User: The target is a TonB C-terminal domain-containing protein from Sphingomonas: MIALFLALQAAASVVAPPTDWSALPPLRLSTTPDYPALMTQFVHDEVAAGRCAAPPAVAGKVSIKVDMVVLISPSGDTLRIVPKAINCPTVEQFAAGVVQKAARGNLAGAPPASDSWYRTGMTLSW
The starting design is an 83-residue minibinder: GPSPEERALFSVLRANVKKLAKIILFEQGVGPSDPLSEERVEAIASEIVDIQKATVSGVDPRLVEKVVRTAMAEFVEEYRAAQ
Where do they meet?

Reply: The site spans two helical stretches of the target, Leu38 to Glu46 and Pro89 to Lys101, plus a strand around Ile81. The binder's first helix covers target Tyr35, Leu38, Phe42 and Phe94. Its second helix crosses target Gly97 and Gln100 and reaches the strand, while acidic binder residues pair with target Lys101 and Arg104. All structures and binding outcomes here are computed, not measured.

User: Call the best design so far the parent. What does the substitution A54M do to it?

Reply: Predicted binding is essentially unchanged, so alanine stays. This second-helix position makes a backbone hydrogen bond with target Ile81. Methionine keeps it and reaches target Leu79 and Gln100, but binder Asp50 loses its salt bridge to target Arg104. The changes may offset each other.

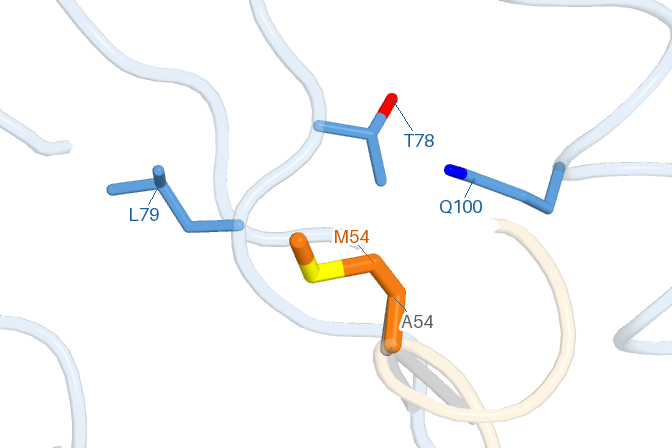
A54M, with the old side chain gray, the new one orange, and target Thr78, Leu79 and Gln100 blue. Each close-up shows one of several predicted models, with close polar atoms joined by dashes; only those that persist from model to model count as bonds in the text.

User: What about I51S, in the same helix?

Reply: Computed binding goes down sharply, and Ile51 is retained. Isoleucine lies against target Gly97, Gln100 and Lys101, whereas the serine variant cannot be placed reliably. Glycine has no side chain, so it probably leaves a hollow that isoleucine fills and small, polar serine cannot.

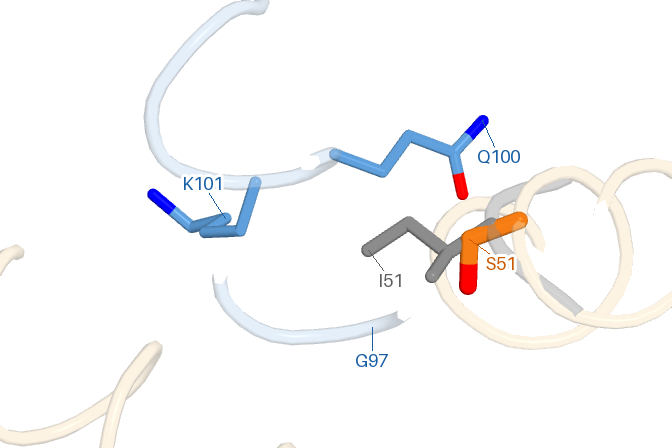
I51S beside target Gly97, Gln100 and Lys101.

User: How does A54I fare?

Reply: It ranks far higher and becomes the parent. Isoleucine preserves alanine's backbone bond to target Ile81 and adds contact with Thr78, Leu79, Arg80 and Gln100. Binder Thr55 also gains hydrogen bonds to target Gln93. The branched side chain plausibly fills the space between the target's strand and helix.

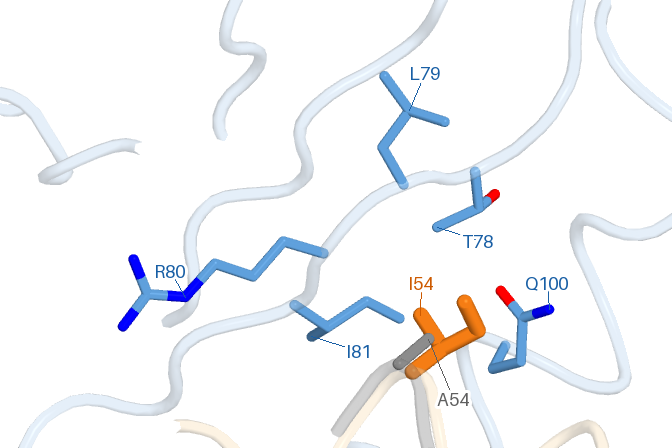
A54I with target Thr78, Leu79, Arg80, Ile81 and Gln100.

User: And V56Y, in the loop after that helix?

Reply: The modelled interface deteriorates badly, so valine stays. Valine only grazes target Gln93, while tyrosine rests against it, and binder Ile51 and Thr55 gain hydrogen bonds to target Gln100. However, binder Val12, Ala15 and Ile54 lose touch with target Pro89, Phe42 and Leu79, respectively. Accommodating the ring may shift both helices.

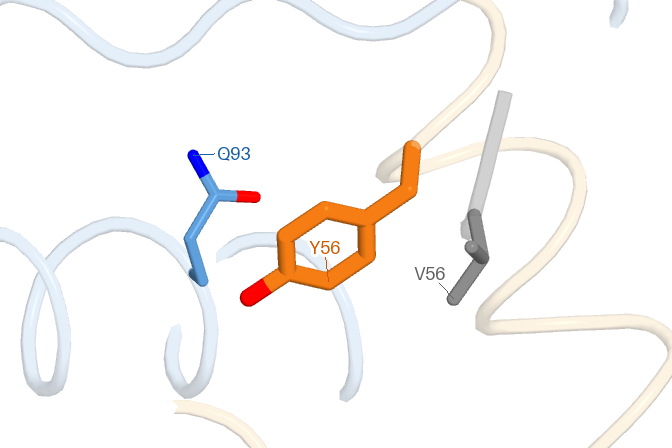
V56Y next to target Gln93.

User: What happens with K19Y, in the first helix?

Reply: Predicted binding is improved, and Tyr19 is carried forward. Lysine lies along target Phe42 and Phe94 and hydrogen-bonds to Gln41. Tyrosine contacts all of these and hydrogen-bonds to target Asp45; a ring with a polar tip seems to suit an aromatic patch with a polar rim. Elsewhere, binder Lys22 meets target Leu38, though binder Thr55 loses its bonds to target Gln93.

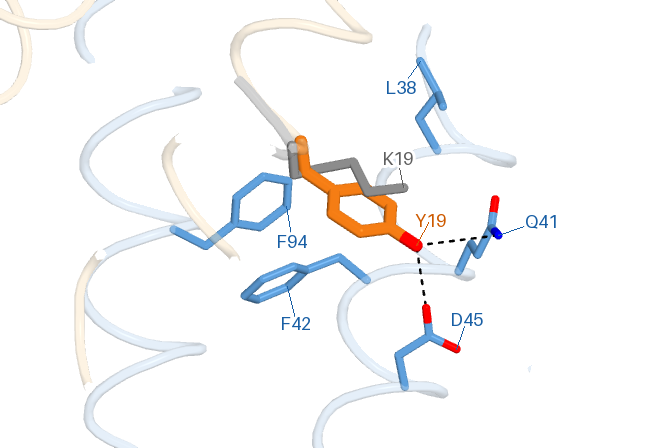
K19Y among target Leu38, Gln41, Phe42, Asp45 and Phe94.

User: Does K22L, a turn further along, change anything?

Reply: It ranks about level with the parent, which is kept. Either side chain touches target Leu38, and binder Thr55 regains a hydrogen bond to target Gln93. Lysine's hydrocarbon stem may already supply the nonpolar contact that leucine offers.

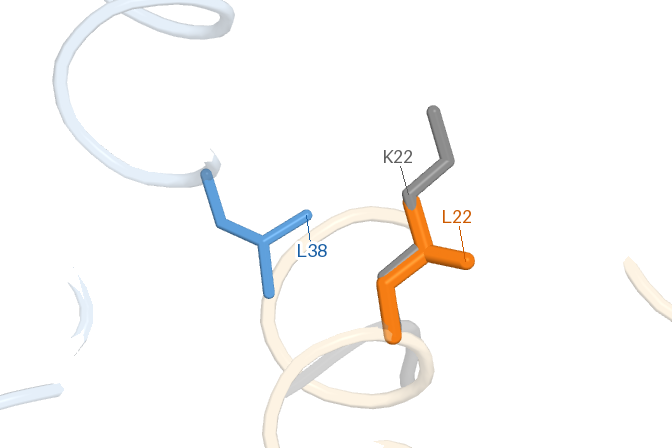
K22L beside target Leu38.

User: What does I54Y do?

Reply: This substitution is predicted to be harmful and is dropped. In the current parent, Ile54 sits against target Arg80 and Gln100. Tyrosine gives up Arg80 but adds target Thr78, Leu79 and the backbone bond to Ile81, and binder Asp50 pairs with target Arg104. The contacts alone do not explain the decline.

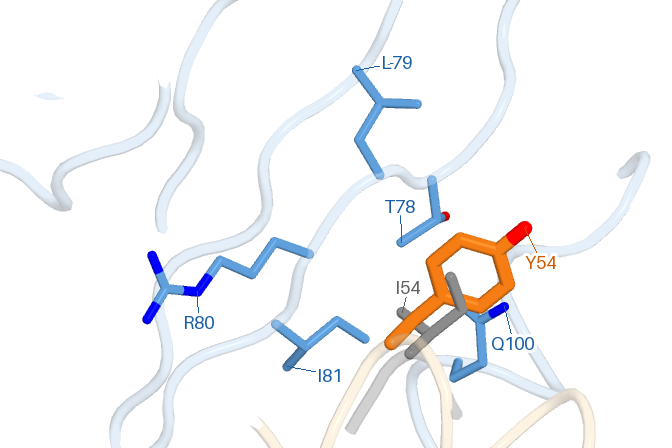
I54Y with target Thr78, Leu79, Arg80, Ile81 and Gln100.

User: How about L20F, in the first helix?

Reply: Computed binding holds steady, and leucine remains. Leucine touches target Val98, while phenylalanine also reaches Phe94 and Gly97, and binder Asn16 and Thr55 gain hydrogen bonds. Meanwhile, binder Ala15 parts from target Phe42, and binder Tyr19 from target Phe94. The larger ring appears to gain ground at its neighbors' expense.

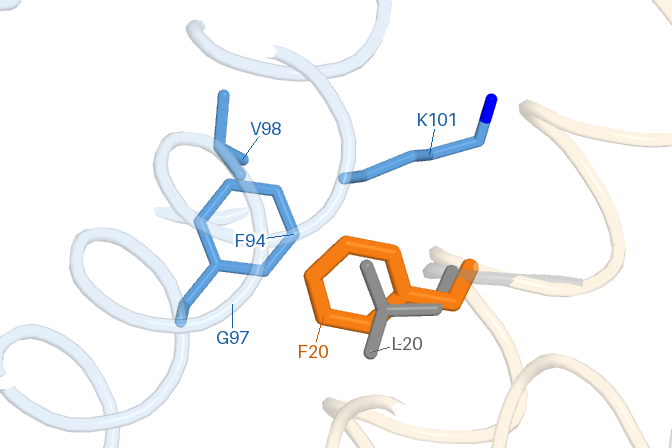
L20F near target Phe94, Gly97, Val98 and Lys101.

User: And I54L?

Reply: Predicted binding is reduced, so the parent stands. Where isoleucine nestles against target Arg80 and Gln100, leucine only skims Thr78, Leu79, Ile81 and Gln100. The two are nonpolar isomers, which points to shape: isoleucine branches at the beta carbon, next to the backbone, and leucine one carbon further out.

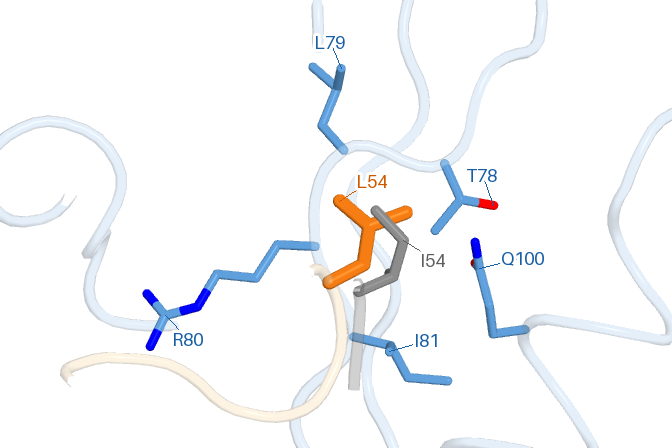
I54L beside target Thr78, Leu79, Arg80, Ile81 and Gln100.

User: What comes of I54K?

Reply: It ranks lower and is set aside. Lysine keeps contact with target Gln100 and makes the backbone bond to Ile81, but leaves Arg80. Binder Asp50 gains a salt bridge to target Arg104, while binder Phe26 loses target Tyr35. Lysine lacks a branch, and its positive charge may also be unwelcome near Arg80.

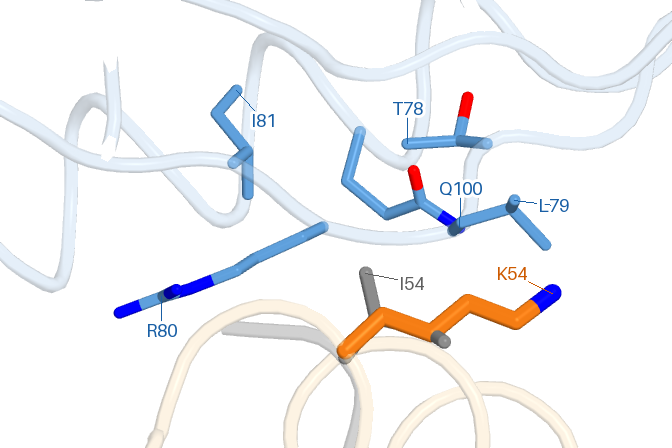
I54K near target Thr78, Leu79, Arg80, Ile81 and Gln100.

User: How does the round with Y19L go?

Reply: Computed binding goes down steeply, so Tyr19 stays. Leucine still meets target Phe42 and Phe94 and adds Leu38, but tyrosine's contact with Gln41 and hydrogen bond to Asp45 disappear. Binder Ile23 also loses target Leu38. Covering the aromatic patch without engaging its polar rim is apparently insufficient.

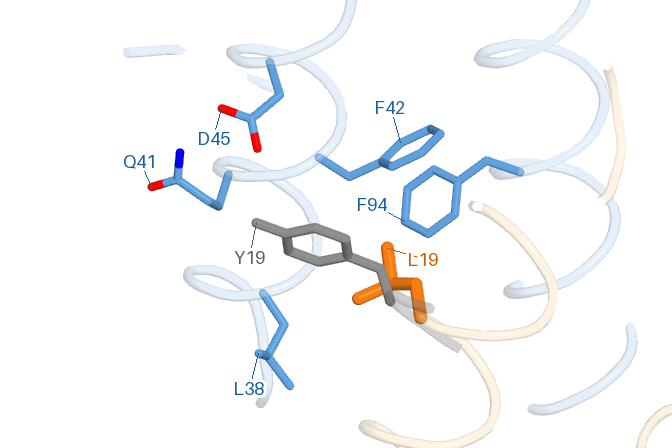
Y19L among target Leu38, Gln41, Phe42, Asp45 and Phe94.

User: What about N16P, also in the first helix?

Reply: The modelled interface improves, making this the new parent. Asparagine touches target Phe42, Gln93 and Phe94 and hydrogen-bonds to the Thr90 backbone. Proline fits against all these residues without that bond. Binder Leu13, Leu20 and Ile54 gain contact with target Gln93, Gly97 and Thr78, respectively, though binder Ala15 leaves target Phe42. Proline usually strains a helix, but here its compact, nonpolar ring may allow closer seating.

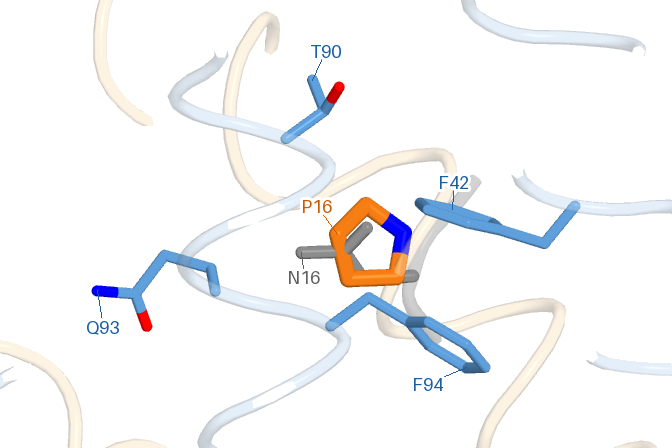
N16P with target Phe42, Thr90, Gln93 and Phe94.

User: What is the effect of Q52Y, in the second helix?

Reply: Predicted binding is about the same, and glutamine is kept. It scarcely reaches target Gln93, whereas tyrosine lies against Gln93 and Gly97 and hydrogen-bonds to the Gln93 backbone. Binder Thr55 gains target Ile81, but binder Pro16 loses target Gln93. The added contacts bring no clear net benefit.

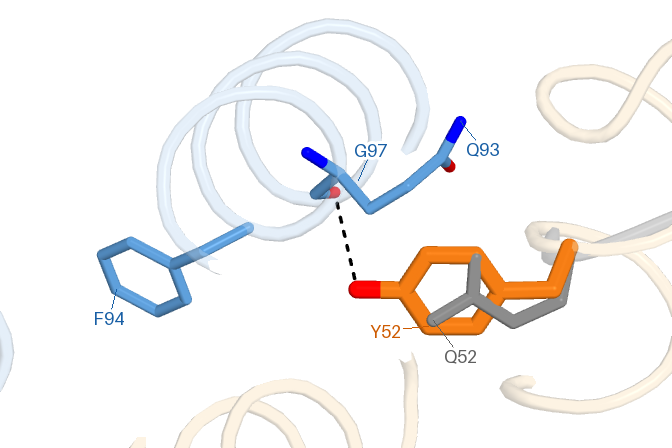
Q52Y beside target Gln93, Phe94 and Gly97.

User: And S57W, in the loop?

Reply: It is predicted to be harmless but no help, so serine stays. Tryptophan trades serine's hydrogen bond to target Arg80 for surface contact with target Ala16, Pro17 and Arg80. Binder Glu47 also loses its salt bridge to target Arg104, and the exchange seems roughly even.

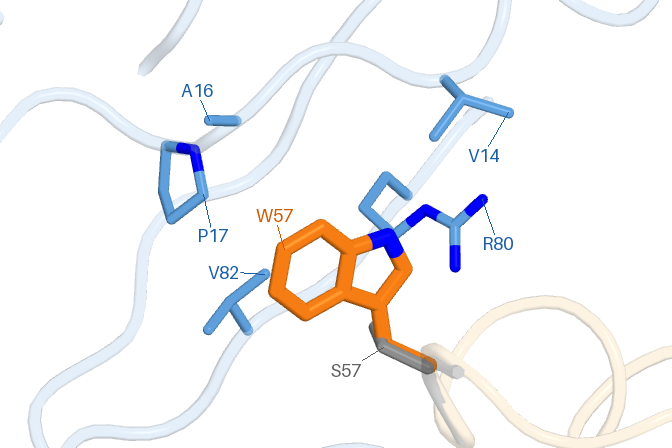
S57W with target Val14, Ala16, Pro17, Arg80 and Val82.

User: How does P16E compare with the parent?

Reply: It ranks lower, and Pro16 is retained. Glutamate holds on to target Gln93 and Phe94 but not Phe42 or Thr90. Binder Leu20 loses target Gly97, and binder Ile54 and Thr55 lose backbone hydrogen bonds to target Ile81 and Gln93. A flexible, charged side chain here may unsettle the seating of both helices.

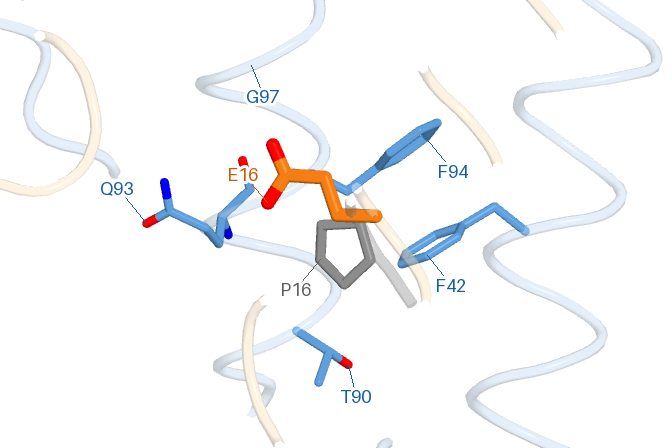
P16E near target Phe42, Thr90, Gln93, Phe94 and Gly97.

User: What does V56A do?

Reply: Computed binding hardly moves, and the parent is kept. Alanine, like valine, just brushes target Gln93. Given the tyrosine result, this loop position seems to tolerate shrinking much better than added bulk.

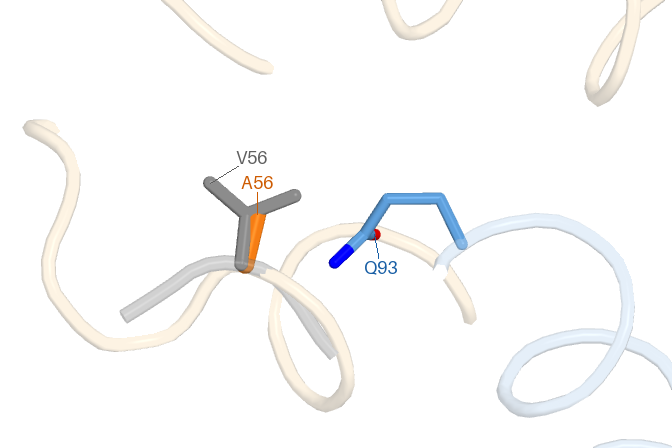
V56A next to target Gln93.

User: And I54V?

Reply: Predicted binding is effectively unchanged, so Ile54 remains. Valine loses target Leu79 but preserves contact with Thr78, Arg80 and Gln100 and the backbone bond to Ile81. Of the residues tried here, only valine and isoleucine are beta-branched, and only they sit firmly against Arg80. That suggests branching matters more than size.

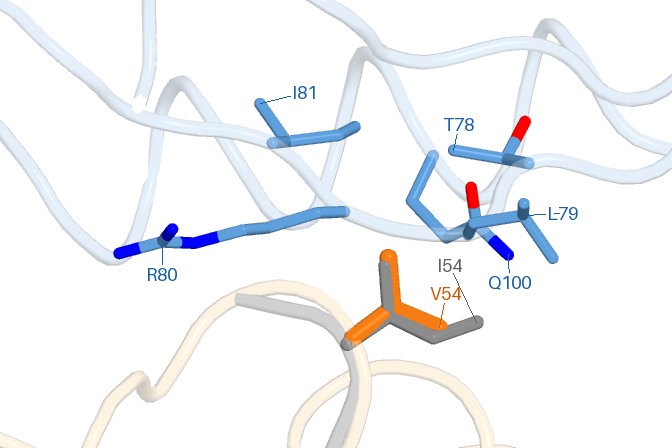
I54V with target Thr78, Leu79, Arg80, Ile81 and Gln100.

User: What happens with Y19Q?

Reply: It ranks alongside the parent and is not adopted. Glutamine keeps target Phe42 and Phe94, gives up Gln41 and Asp45, and hydrogen-bonds to the Leu38 backbone. Binder Ala15 regains target Phe42, and binder Phe26 replaces Lys22 against target Leu38. The bond to Asp45 thus looks replaceable. What may count is an uncharged hydrogen-bonding tip, which both lysine and leucine lack.

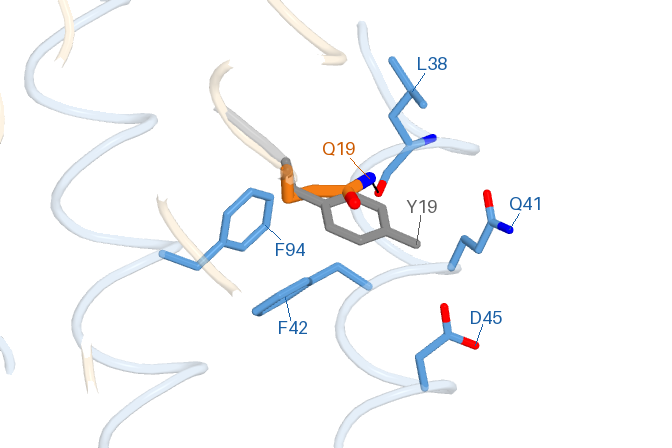
Y19Q among target Leu38, Gln41, Phe42, Asp45 and Phe94.

User: How about F26L, late in the first helix?

Reply: The modelled interface neither improves nor deteriorates appreciably, and phenylalanine stays. Its ring leans on target Tyr35, while leucine meets target Leu38 instead. Either nonpolar contact appears to serve.

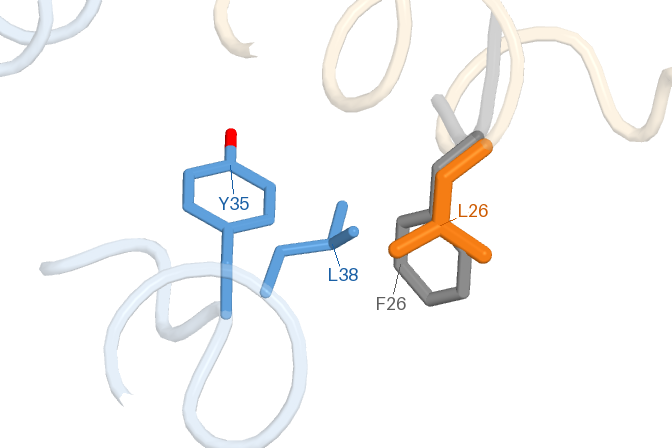
F26L beside target Tyr35 and Leu38.

User: Which design comes out best overall?

Reply: The one carrying N16P/K19Y/A54I, which ranks far higher than the start and has a confidently predicted interface. Its sequence is: GPSPEERALFSVLRAPVKYLAKIILFEQGVGPSDPLSEERVEAIASEIVDIQKITVSGVDPRLVEKVVRTAMAEFVEEYRAAQ

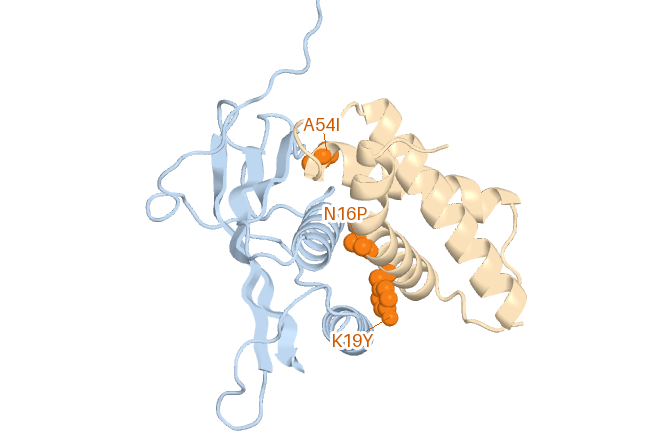
The whole final complex, with the target pale blue, the binder pale orange and the side chains of N16P/K19Y/A54I as orange spheres.

User: So what does this target want from a binder?

Reply: On the binder's second helix, the predictions favor isoleucine or valine at 54, between target Arg80 and Gln100, with its backbone bonded to target Ile81. They also favor keeping the nonpolar bulk of binder Ile51 over target Gly97.

On the first helix, they favor covering target Phe42 and Phe94 with a compact proline at 16 and an uncharged, hydrogen-bonding tyrosine or glutamine at 19. Binder Leu20 and Ile23 extend the nonpolar face, while binder Glu27 and Glu47 pair with target Lys101 and Arg104, though of these only position 20 is varied.

The predictions argue against serine at binder position 51, leucine at 19 and tyrosine at 56 most strongly. They also disfavor glutamate at 16, and alanine, methionine, leucine, lysine or tyrosine at 54. Positions 20, 22, 26, 52 and 57 accept the substitutions tried without gain, so extra contact alone is a poor guide to predicted binding.